# Tuning an antibody against diphthamide biosynthesis protein 3

Target, diphthamide biosynthesis protein 3 from green plants: MSYDEVEIEDMEWSEELQAFTYPCPCGDLFQITKEELCLGEEIARCPSCSLFITVVYNPEDFAADPTPDPNSRKKPSPVAVA

Starting Fv (each chain numbered sequentially, H: for heavy and L: for light, with target residues unprefixed): VH: QVQLQESGPGLVKPSETLSLTCTVSGGSVSSSGDAWGWIRQPPGKGLEWIGSIDHIRITFYNPSLKSRVTISVDTSKNQFSLKMNSMTAADTAVYYCARAGAKIRIGGKKRLVLAFDYWGQGTLVTVSS VL: QSALTQPPSVSGAPGQRVAISCTGSSANVVLHELVHWYQQLPRTAPKLLIYGNEYRASGVPDRFSGSQSGTSASLVITGLQPEDEADYFCQSFDVESIRQVFGTGTKVTVL

Predicted complex (target, then binder):
């Protein structure tokens, strides 16, 4: 069941859970992991009840992986232009 | 070790606002993973949850009371408070403050529960002309 | 209004076993939600006995146990003692109305 929409800036990071958390009215925490956010997930679920929240965030904050290494293309490597 | 003590008026006139404060000792109202609640019990009757507030100040209220209830924290005094507007005779009850700090493990993962493991002694609030 | 229904009273002689049921008025209240149990001695605040269906709070004797099955939870007291004479309340989260709910209460009488 959808409970609320929450800005990720209002959530608390948990090092123990490796997830952003937000209080659930059941007493537990809605959770969404960093890995889930990197995959474009928007739903933080409570592990103890059927409620969930929609997490509002800028996808670019989690989609920005390290840039591909251009070395194989820029070096005078025999790999020529790909 | 955690102790809670309610304080506030024992008598409130109809239509006025109840204001109660819970003073916490032996622990902090800001402790991570803890929540703080207000529960009431009309004389001779059962328990009714009023609401709770957690360590990041998110509040949850009983929907039947939500329009007239506010719960807040004062970290400098290590207190949390209840305000309830528009009191009527039906609001006469013993008011308890309580801490929810219990945790369980399921599949090796810690889960928080809203189970009240420490309670104040309670304070009777009578609403009468 | 959602309620957790308990029998109004149960009784037993010292040493006997008593059980208190806690049944949700809604199909979801107990089925997927954790249940907590409280003892309230006369003129005192409630005391947590069992949380998360089955875990005993600190200092609670092992003759108190809790379980959950389907839409009902149960508190069992074995070896009933005179000091167990009290009111007992269950509590669970009601996901449909988004509230914490206490049961209607059960008075345990020791004969």
């Amino acid at each position: 069941m959808s409970y609320d929409e929450v800005e990720i800036e209002d959530m608390e990071w948990s090092e123990e859970l490796q997830a952003f958390t937000y209080p659930c009215p059941c007493g537990d925490l809605f959770q969404i992991t960093k890995e889930e956010l990197c995959l474009g997930e928007e739903i933080a679920r409570c592990p103890s009840c059927s409620l969930f929240i929609t997490v509002v965030y800028n996808p670019e904050d989690f989609a920005a992986d390290p840039t591909p290494d251009p070395n194989s293309r820029k070096k005078p490597s025999p790999v020529a232009v790909a | 070790q955690v102790q809670l003590q309610e304080s506030g008026p024992g008598l409130v006139k109809p239509s006025e606002t109840l204001s109660l404060t819970c003073t916490v000792s032996g622990g902090s109202v800001s402790s991570s993973g803890d929540a703080w609640g207000w529960i009431r019990q009309p004389p001779g009757k059962g328990l009714e949850w009023i609401g709770s507030i957690d360590h990041i100040r998110i509040t949850f209220y009983n929907p039947s009371l939500k329009s007239r209830v506010t719960i807040s924290v004062d970290t400098s005094k290590n207190q949390f408070s209840l305000k309830m507007n528009s009191m009527t005779a039906a609001d006469t009850a013993v008011y308890y403050c309580a801490r929810a700090g219990a945790k369980i493990r399921i599949g090796g993962k810690k889960r928080l529960v809203l189970a009240f493991d420490y309670w104040g002694q309670g304070t009777l609030v009578t609403v009468s002309s | 209004q959602s309620a957790l229904t308990q029998p109004p009273s149960v009784s037993g002689a010292p040493g006997q076993r008593v059980a208190i049921s806690c049944t949700g008025s809604s199909a979801n209240v107990v089925l997927h939600e954790l249940v907590h149990w409280y003892q309230q001695l006369p003129r005192t605040a409630p005391k947590l006995l069992i949380y998360g269906n089955e875990y005993r709070a600190s200092g609670v004797p092992d003759r108190f146990s809790g379980s959950q099955s389907g839409t009902s939870a149960s508190l069992v007291i074995t070896g009933l003692q005179p000091e167990d004479e009290a009111d007992y309340f269950c509590q669970s989260f009601d996901v449909e109305s988004i509230r914490q709910v206490f049961g209607t209460g059960t008075k345990v009488t020791v004969l």

All structures and binding outcomes here are computed predictions, with no experimental measurements behind them.

## Variant 1

H:p.His55Lys with H:p.Leu114Val, modeled against the target, gives a large loss in predicted affinity from the starting baseline. H:Lys55 turns a hydrogen bond with Glu12 into a salt bridge. In CDR-H3, however, leucine rested against Gly27, and the shorter valine only grazes that loop, which may outweigh the charge pairing.

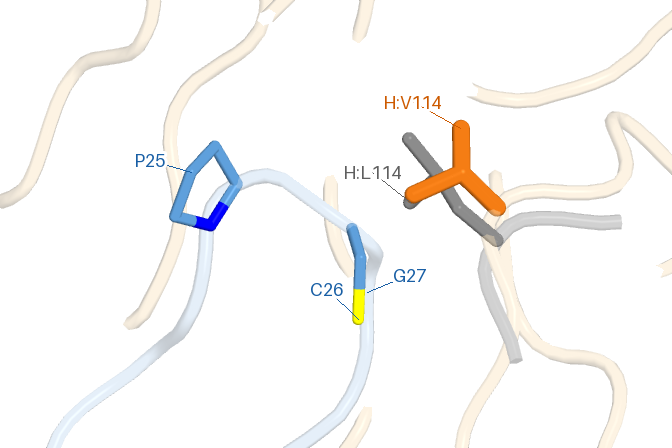
H:p.Leu114Val beside Pro25, Cys26 and Gly27, with the old side chain gray, the new one orange and target residues blue. These views use one predicted model apiece and draw its polar contacts as dashes; the discussion ignores those that don't recur across predictions.

## Variant 2

With H:p.Leu114Pro and L:p.Glu54Lys, predicted engagement wanes. Neither residue at L:54 holds a contact. Proline reaches beyond Gly27 to Cys26, Asp28 and Ser48, and the light chain gains contacts, but hydrogen bonds from H:Leu112 to Asp28 and L:Gln100 to Pro25 disappear. The rigid ring may distort CDR-H3.

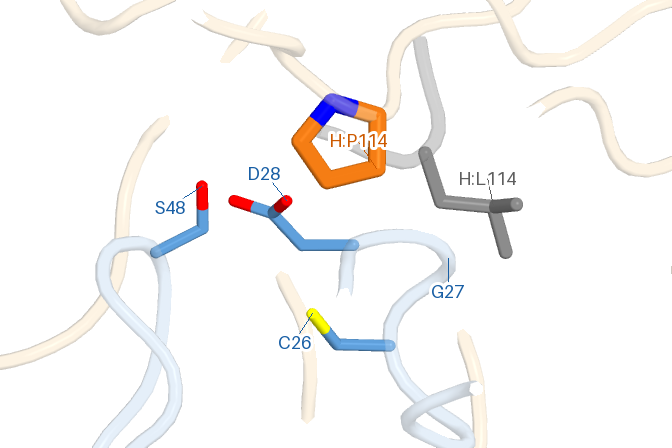
H:p.Leu114Pro near Gly27, Asp28 and Ser48, with the old binder laid onto the new pose.

## Variant 3

As long as H:p.Ile56Lys and H:p.Leu114Tyr are included, the binder is expected to fall far below the baseline. Tyrosine spreads across Pro25 to Gly27, but both H:56 and H:Asp54 lose Pro23, suggesting a weaker CDR-H2 grip on that nonpolar ring.

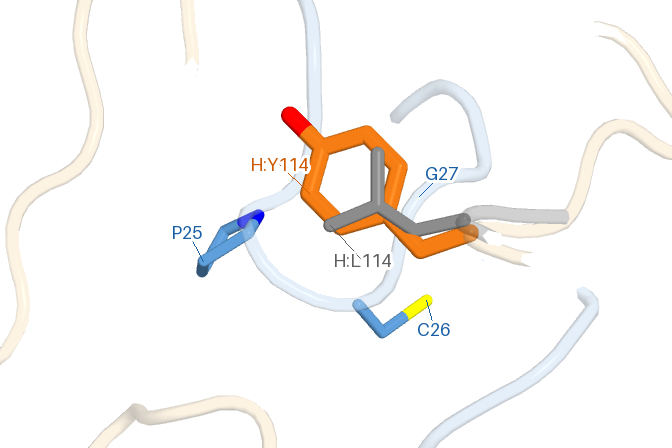
H:p.Leu114Tyr beside Pro25, Cys26 and Gly27.

## Variant 4

Modeling suggests that L:p.Glu33Arg, L:p.Phe93Pro and L:p.Ile98Gly greatly loosen binding, leaving no reliable placement. In CDR-L3, L:Phe93 and L:Ile98 both covered Pro25 and Leu51, so lost hydrophobic bulk is a plausible cause.

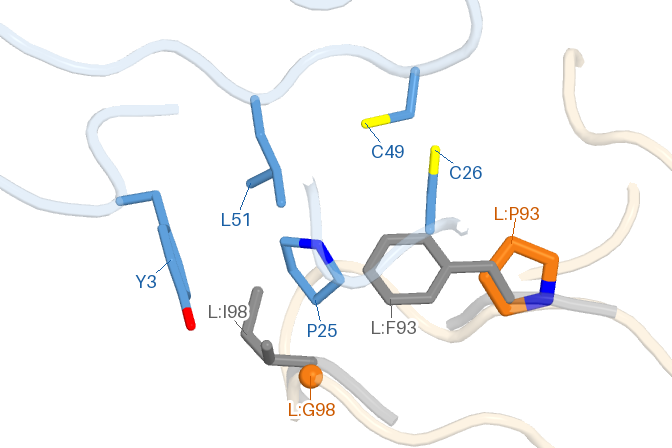
L:p.Phe93Pro and L:p.Ile98Gly laid onto the baseline pose, near Tyr3, Pro25 and Leu51.

## Variant 5

H:p.Ile56Leu with L:p.Val95Glu gives a gain in predicted affinity, and both enter the baseline. H:Leu56 keeps Pro23 and adds Glu12. L:Glu95 trades valine's Leu51 contact for Cys49 and Ser50, while L:Phe93 releases Cys49. The carboxylate hydrogen-bonds to Ser50's backbone and side chain, a good polar match, though either change could drive the gain.

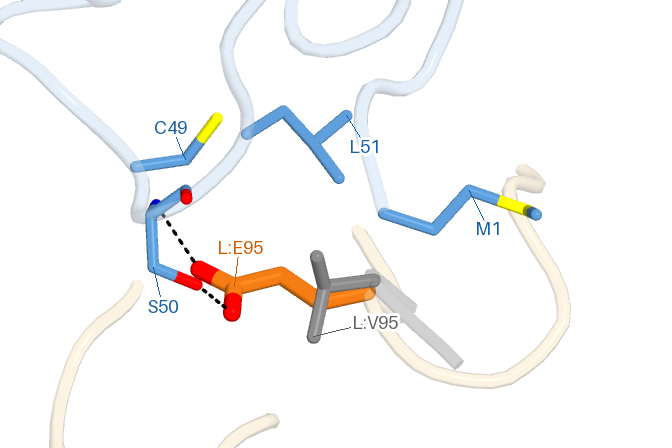
L:p.Val95Glu beside Cys49, Ser50 and Leu51.

## Variant 6

With H:p.Lys110Asn and H:p.Leu114Phe, computed engagement wanes sharply. Phenylalanine adds Pro25 and Cys26 contacts, but neutral asparagine gives up lysine's salt bridge to Glu16. Contacts with Glu12, Tyr3 and the Pro47 backbone are also lost elsewhere, so the ring may be displacing the binder.

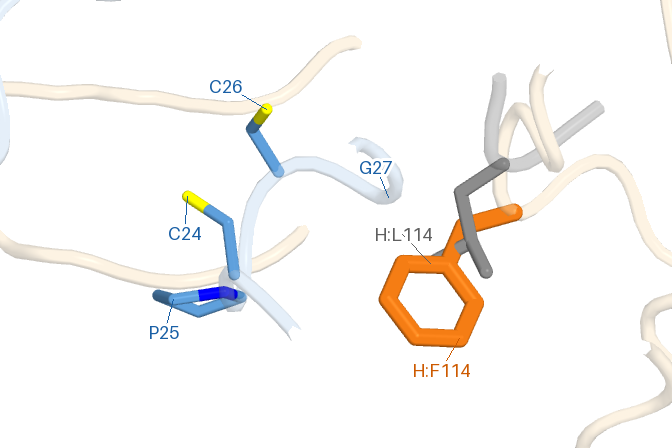
H:p.Leu114Phe beside Cys24 through Gly27.

## Variant 7

Carrying H:p.Asp54Phe and L:p.Glu95Asn, the binder is predicted to trail the baseline badly, and its position becomes uncertain. Phenylalanine may crowd Pro23 where aspartate fitted, and asparagine may be too short to keep glutamate's bonds to Ser50.

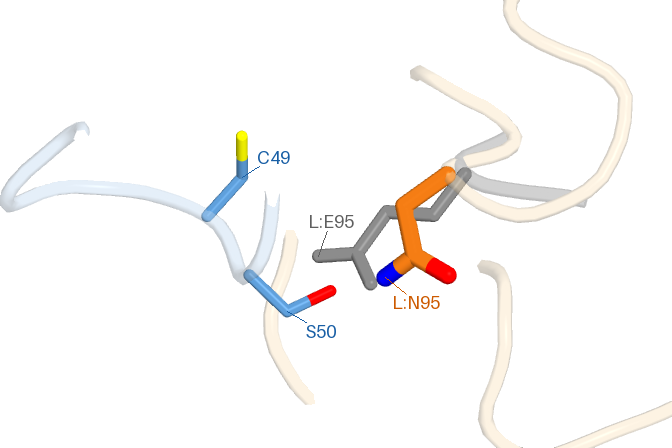
L:p.Glu95Asn beside Cys49 and Ser50.

## Variant 8

Modeling suggests that H:p.Arg111Asn and L:p.Phe93Leu loosen binding severely. Arginine lay against Asp28 and Pro47, and phenylalanine against Pro25, Cys26 and Leu51. Shrinking both may weaken separate anchors, but no trustworthy complex emerges to confirm it.

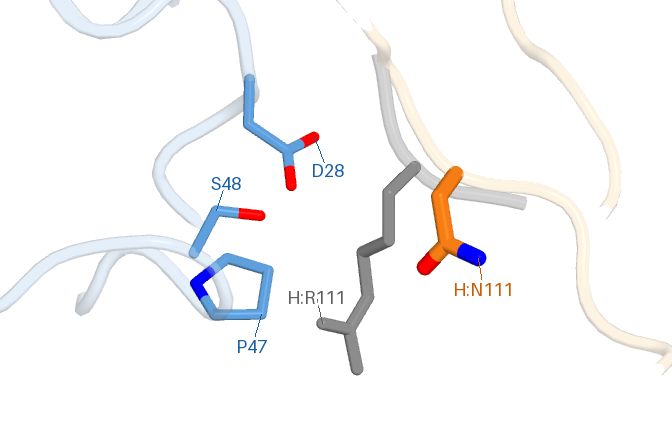
H:p.Arg111Asn laid onto the baseline pose, near Asp28, Pro47 and Ser48.

## Variant 9

H:p.Asp54Gly with H:p.Leu114Arg gives a loss in predicted affinity. Glycine has no side chain to keep aspartate's Pro23 contact. Arginine still meets Gly27, although its charge may be unwelcome where leucine sat.

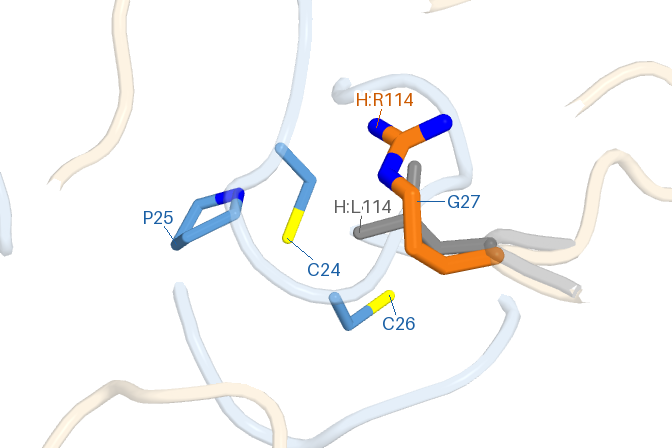
H:p.Leu114Arg beside Cys24 through Gly27.

## Variant 10

With H:p.Asp54Ile, H:p.Leu56Trp and H:p.Phe60Trp, predicted engagement falls steeply, and the binder cannot be placed reliably. The original residues all touched Pro23, so enlarging them together probably overfills the space around it.

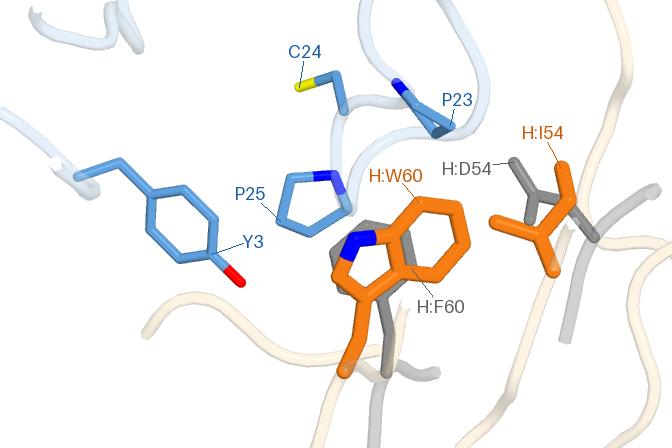
H:p.Phe60Trp and H:p.Asp54Ile near Tyr3, Pro23 and Pro25.

## Variant 11

With H:p.Gly33Tyr, H:p.Leu112Arg and H:p.Leu114Met included, the binder is expected to track the baseline closely, and none is kept. H:Tyr33, like glycine, finds no lasting contact, while methionine preserves leucine's contact with Gly27. H:Arg112 keeps Leu29 and swaps a hydrogen bond to Asp28 for one to Gly27's backbone. H:Lys110 loses its salt bridge.

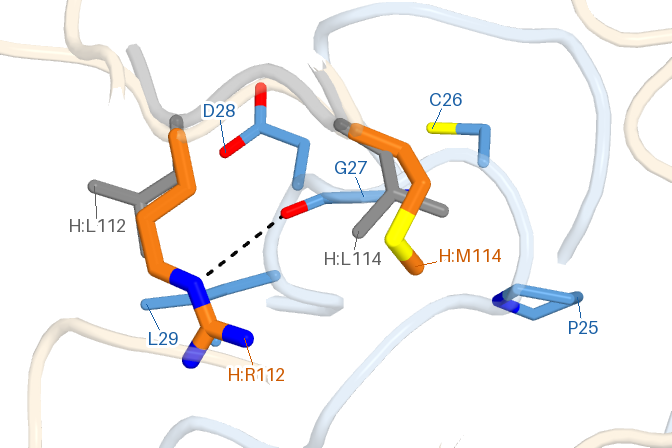
H:p.Leu112Arg and H:p.Leu114Met beside Pro25 through Leu29.

## Variant 12

The modeled complex suggests that H:p.Phe60Tyr and H:p.Val113Met leave binding about the same, so the baseline stands. Tyrosine loses Tyr3, keeps Cys24 and Pro25, and hydrogen-bonds to Pro23's backbone. H:113 remains peripheral. New contacts elsewhere, including a salt bridge from H:Arg105 to Glu16, bring no clear net benefit.

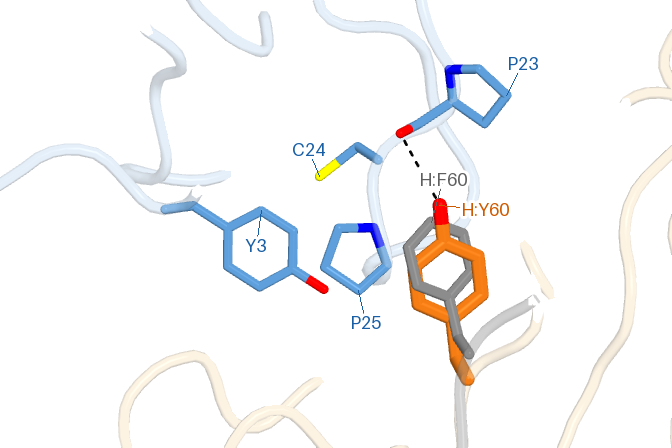
H:p.Phe60Tyr beside Tyr3 and Pro23 through Pro25.

## Variant 13

H:p.Phe60Ile with L:p.Phe93Asp gives a large loss in predicted affinity and no dependable structure. Both aromatic rings touched Pro25. Removing them, and putting a charge near Leu51, probably undermines the hydrophobic center of the interface.

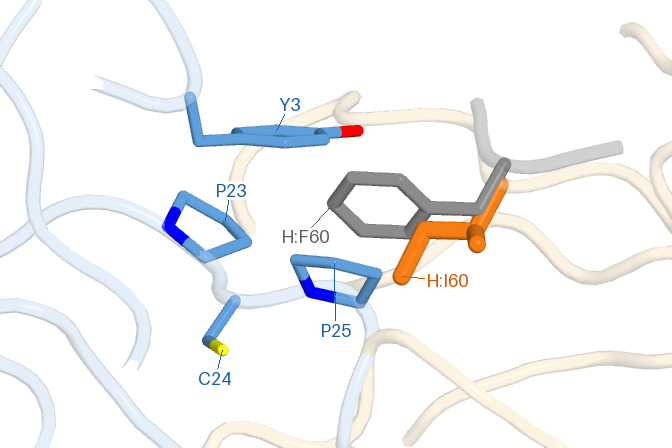
H:p.Phe60Ile laid onto the baseline pose, near Tyr3, Pro23 and Pro25.

## Variant 14

With H:p.Asp54Ser, H:p.Ile58Val and L:p.Glu33Pro, predicted engagement intensifies, and all three join the baseline. The smaller CDR-H2 residues both keep Pro23, and valine keeps Tyr22. L:Pro33 only brushes Ser48, but neighboring L:His32 gains a hydrogen bond to that residue's backbone. Shedding negative charge may also help against this acidic target.

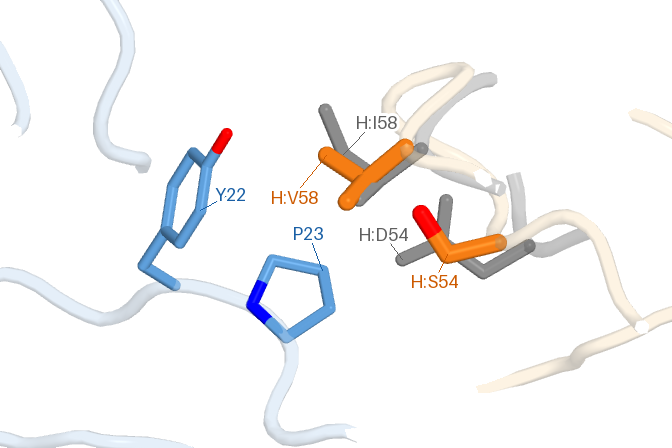
H:p.Ile58Val and H:p.Asp54Ser beside Tyr22 and Pro23.

## Variant 15

As long as H:p.Phe60Asn and H:p.Arg111Tyr are included, the binder is expected to underperform the baseline. Asparagine keeps Pro25 and hydrogen-bonds to Tyr3, but leaves Pro23 and Cys24. Tyrosine keeps Pro47 but cannot replace arginine's salt bridge to Asp28. Either loss could matter.

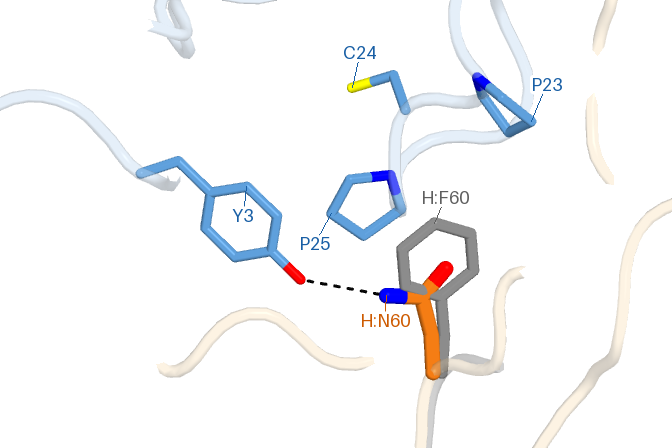
H:p.Phe60Asn beside Tyr3 and Pro23 through Pro25.

## Variant 16

The modeled complex suggests that H:p.Leu56Glu and L:p.Leu34Ile hardly alter binding, and neither is kept. L:34 still skims Ser48. Glutamate retains Pro23 but brings a like charge close to Glu12; the contacts do not explain why this is tolerated.

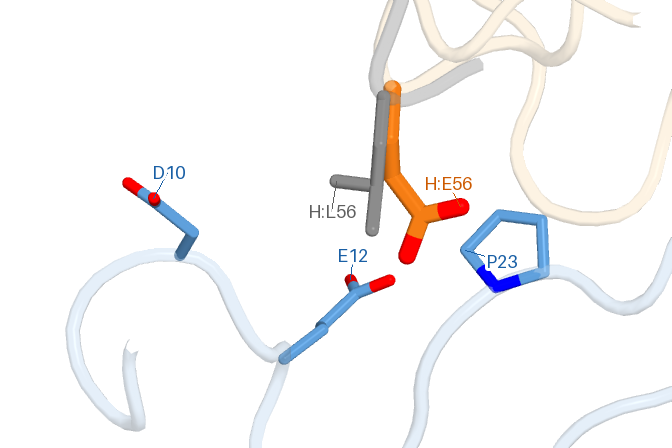
H:p.Leu56Glu near Asp10, Glu12 and Pro23.

## Variant 17

H:p.Gly33Tyr with H:p.Leu114Met gives a gain in predicted affinity, and both enter the baseline. In CDR-H1, tyrosine now reaches the hydrophobic Leu29, which glycine did not. Methionine keeps Gly27, while H:Phe60 loses Tyr3. Variant 11 included this pair without a gain. Its H:Arg112 may have kept tyrosine from Leu29, but its baseline also differed.

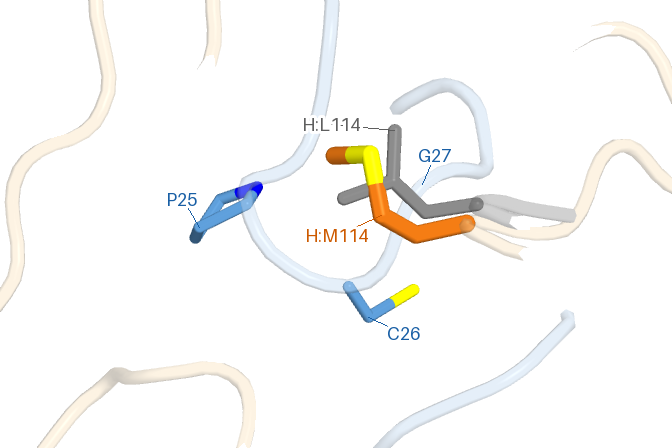
H:p.Leu114Met beside Pro25, Cys26 and Gly27.

## Variant 18

With H:p.His55Lys, H:p.Leu56Trp and H:p.Arg111Asn, predicted engagement wanes. Lysine again forms a salt bridge to Glu12, but tryptophan loses leucine's contacts with Glu12 and Pro23. Asparagine exchanges arginine's packing against Asp28 and Pro47 for hydrogen bonds to Asp28 and Ser48. The polar gains apparently fail to repay the lost packing.

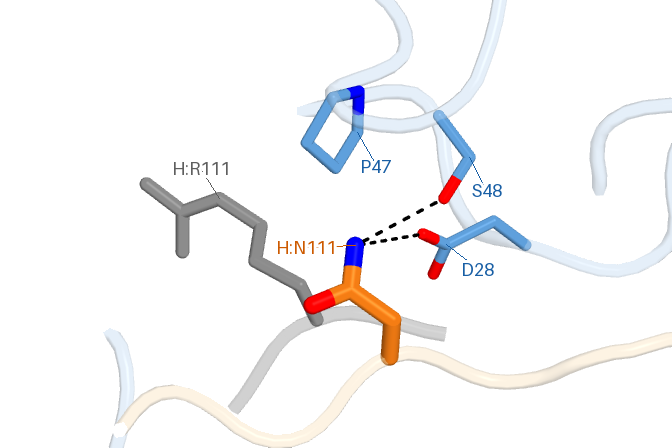
H:p.Arg111Asn beside Asp28, Pro47 and Ser48.

## The final design

Variant 17 is the best overall, with far better predicted binding than the start. It carries H:p.Gly33Tyr, H:p.Asp54Ser, H:p.Ile56Leu, H:p.Ile58Val, H:p.Leu114Met, L:p.Glu33Pro and L:p.Val95Glu, and its interface is modeled with confidence.

Final sequence: VH: QVQLQESGPGLVKPSETLSLTCTVSGGSVSSSYDAWGWIRQPPGKGLEWIGSISHLRVTFYNPSLKSRVTISVDTSKNQFSLKMNSMTAADTAVYYCARAGAKIRIGGKKRLVMAFDYWGQGTLVTVSS VL: QSALTQPPSVSGAPGQRVAISCTGSSANVVLHPLVHWYQQLPRTAPKLLIYGNEYRASGVPDRFSGSQSGTSASLVITGLQPEDEADYFCQSFDEESIRQVFGTGTKVTVL

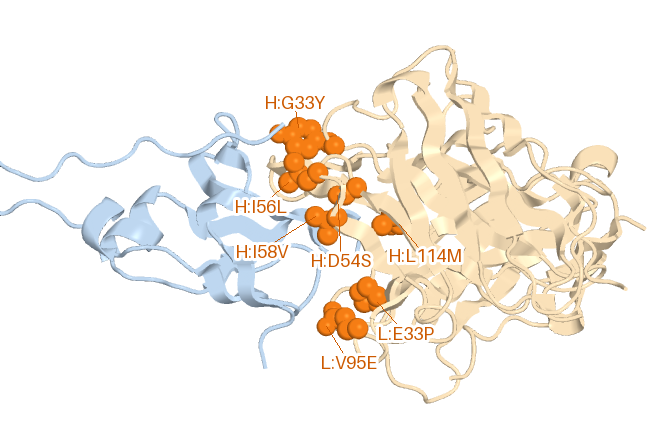
The final complex, with the target pale blue, the binder pale orange and side chains that differ from the start as orange spheres.

## What this target wants

Changes always come in groups here, so preferences at single positions are inferences.

The predictions favor hydrophobic cover over the target's Pro23 to Gly27 stretch. That means phenylalanine or tyrosine at H:60, phenylalanine at L:93, isoleucine at L:98, and methionine or leucine at H:114. Around Pro23 they favor the modest sizes of H:Ser54, H:Leu56 and H:Val58, while H:Tyr33 and H:Leu112 cover Leu29.

Around that center, they favor matched polar partners: L:Glu95 with Ser50, L:Gln100 with the Pro25 and Cys26 backbone, H:His55 with Glu12, H:Lys110 with Glu16, and the long H:Arg111 across Asp28 and Pro47.

They argue against removing the central aromatics, putting bulky residues at H:54, replacing H:Arg111, or placing a ring, valine or arginine at H:114. An extra salt bridge or hydrogen bond does not reliably improve predicted binding, especially when packing is lost elsewhere.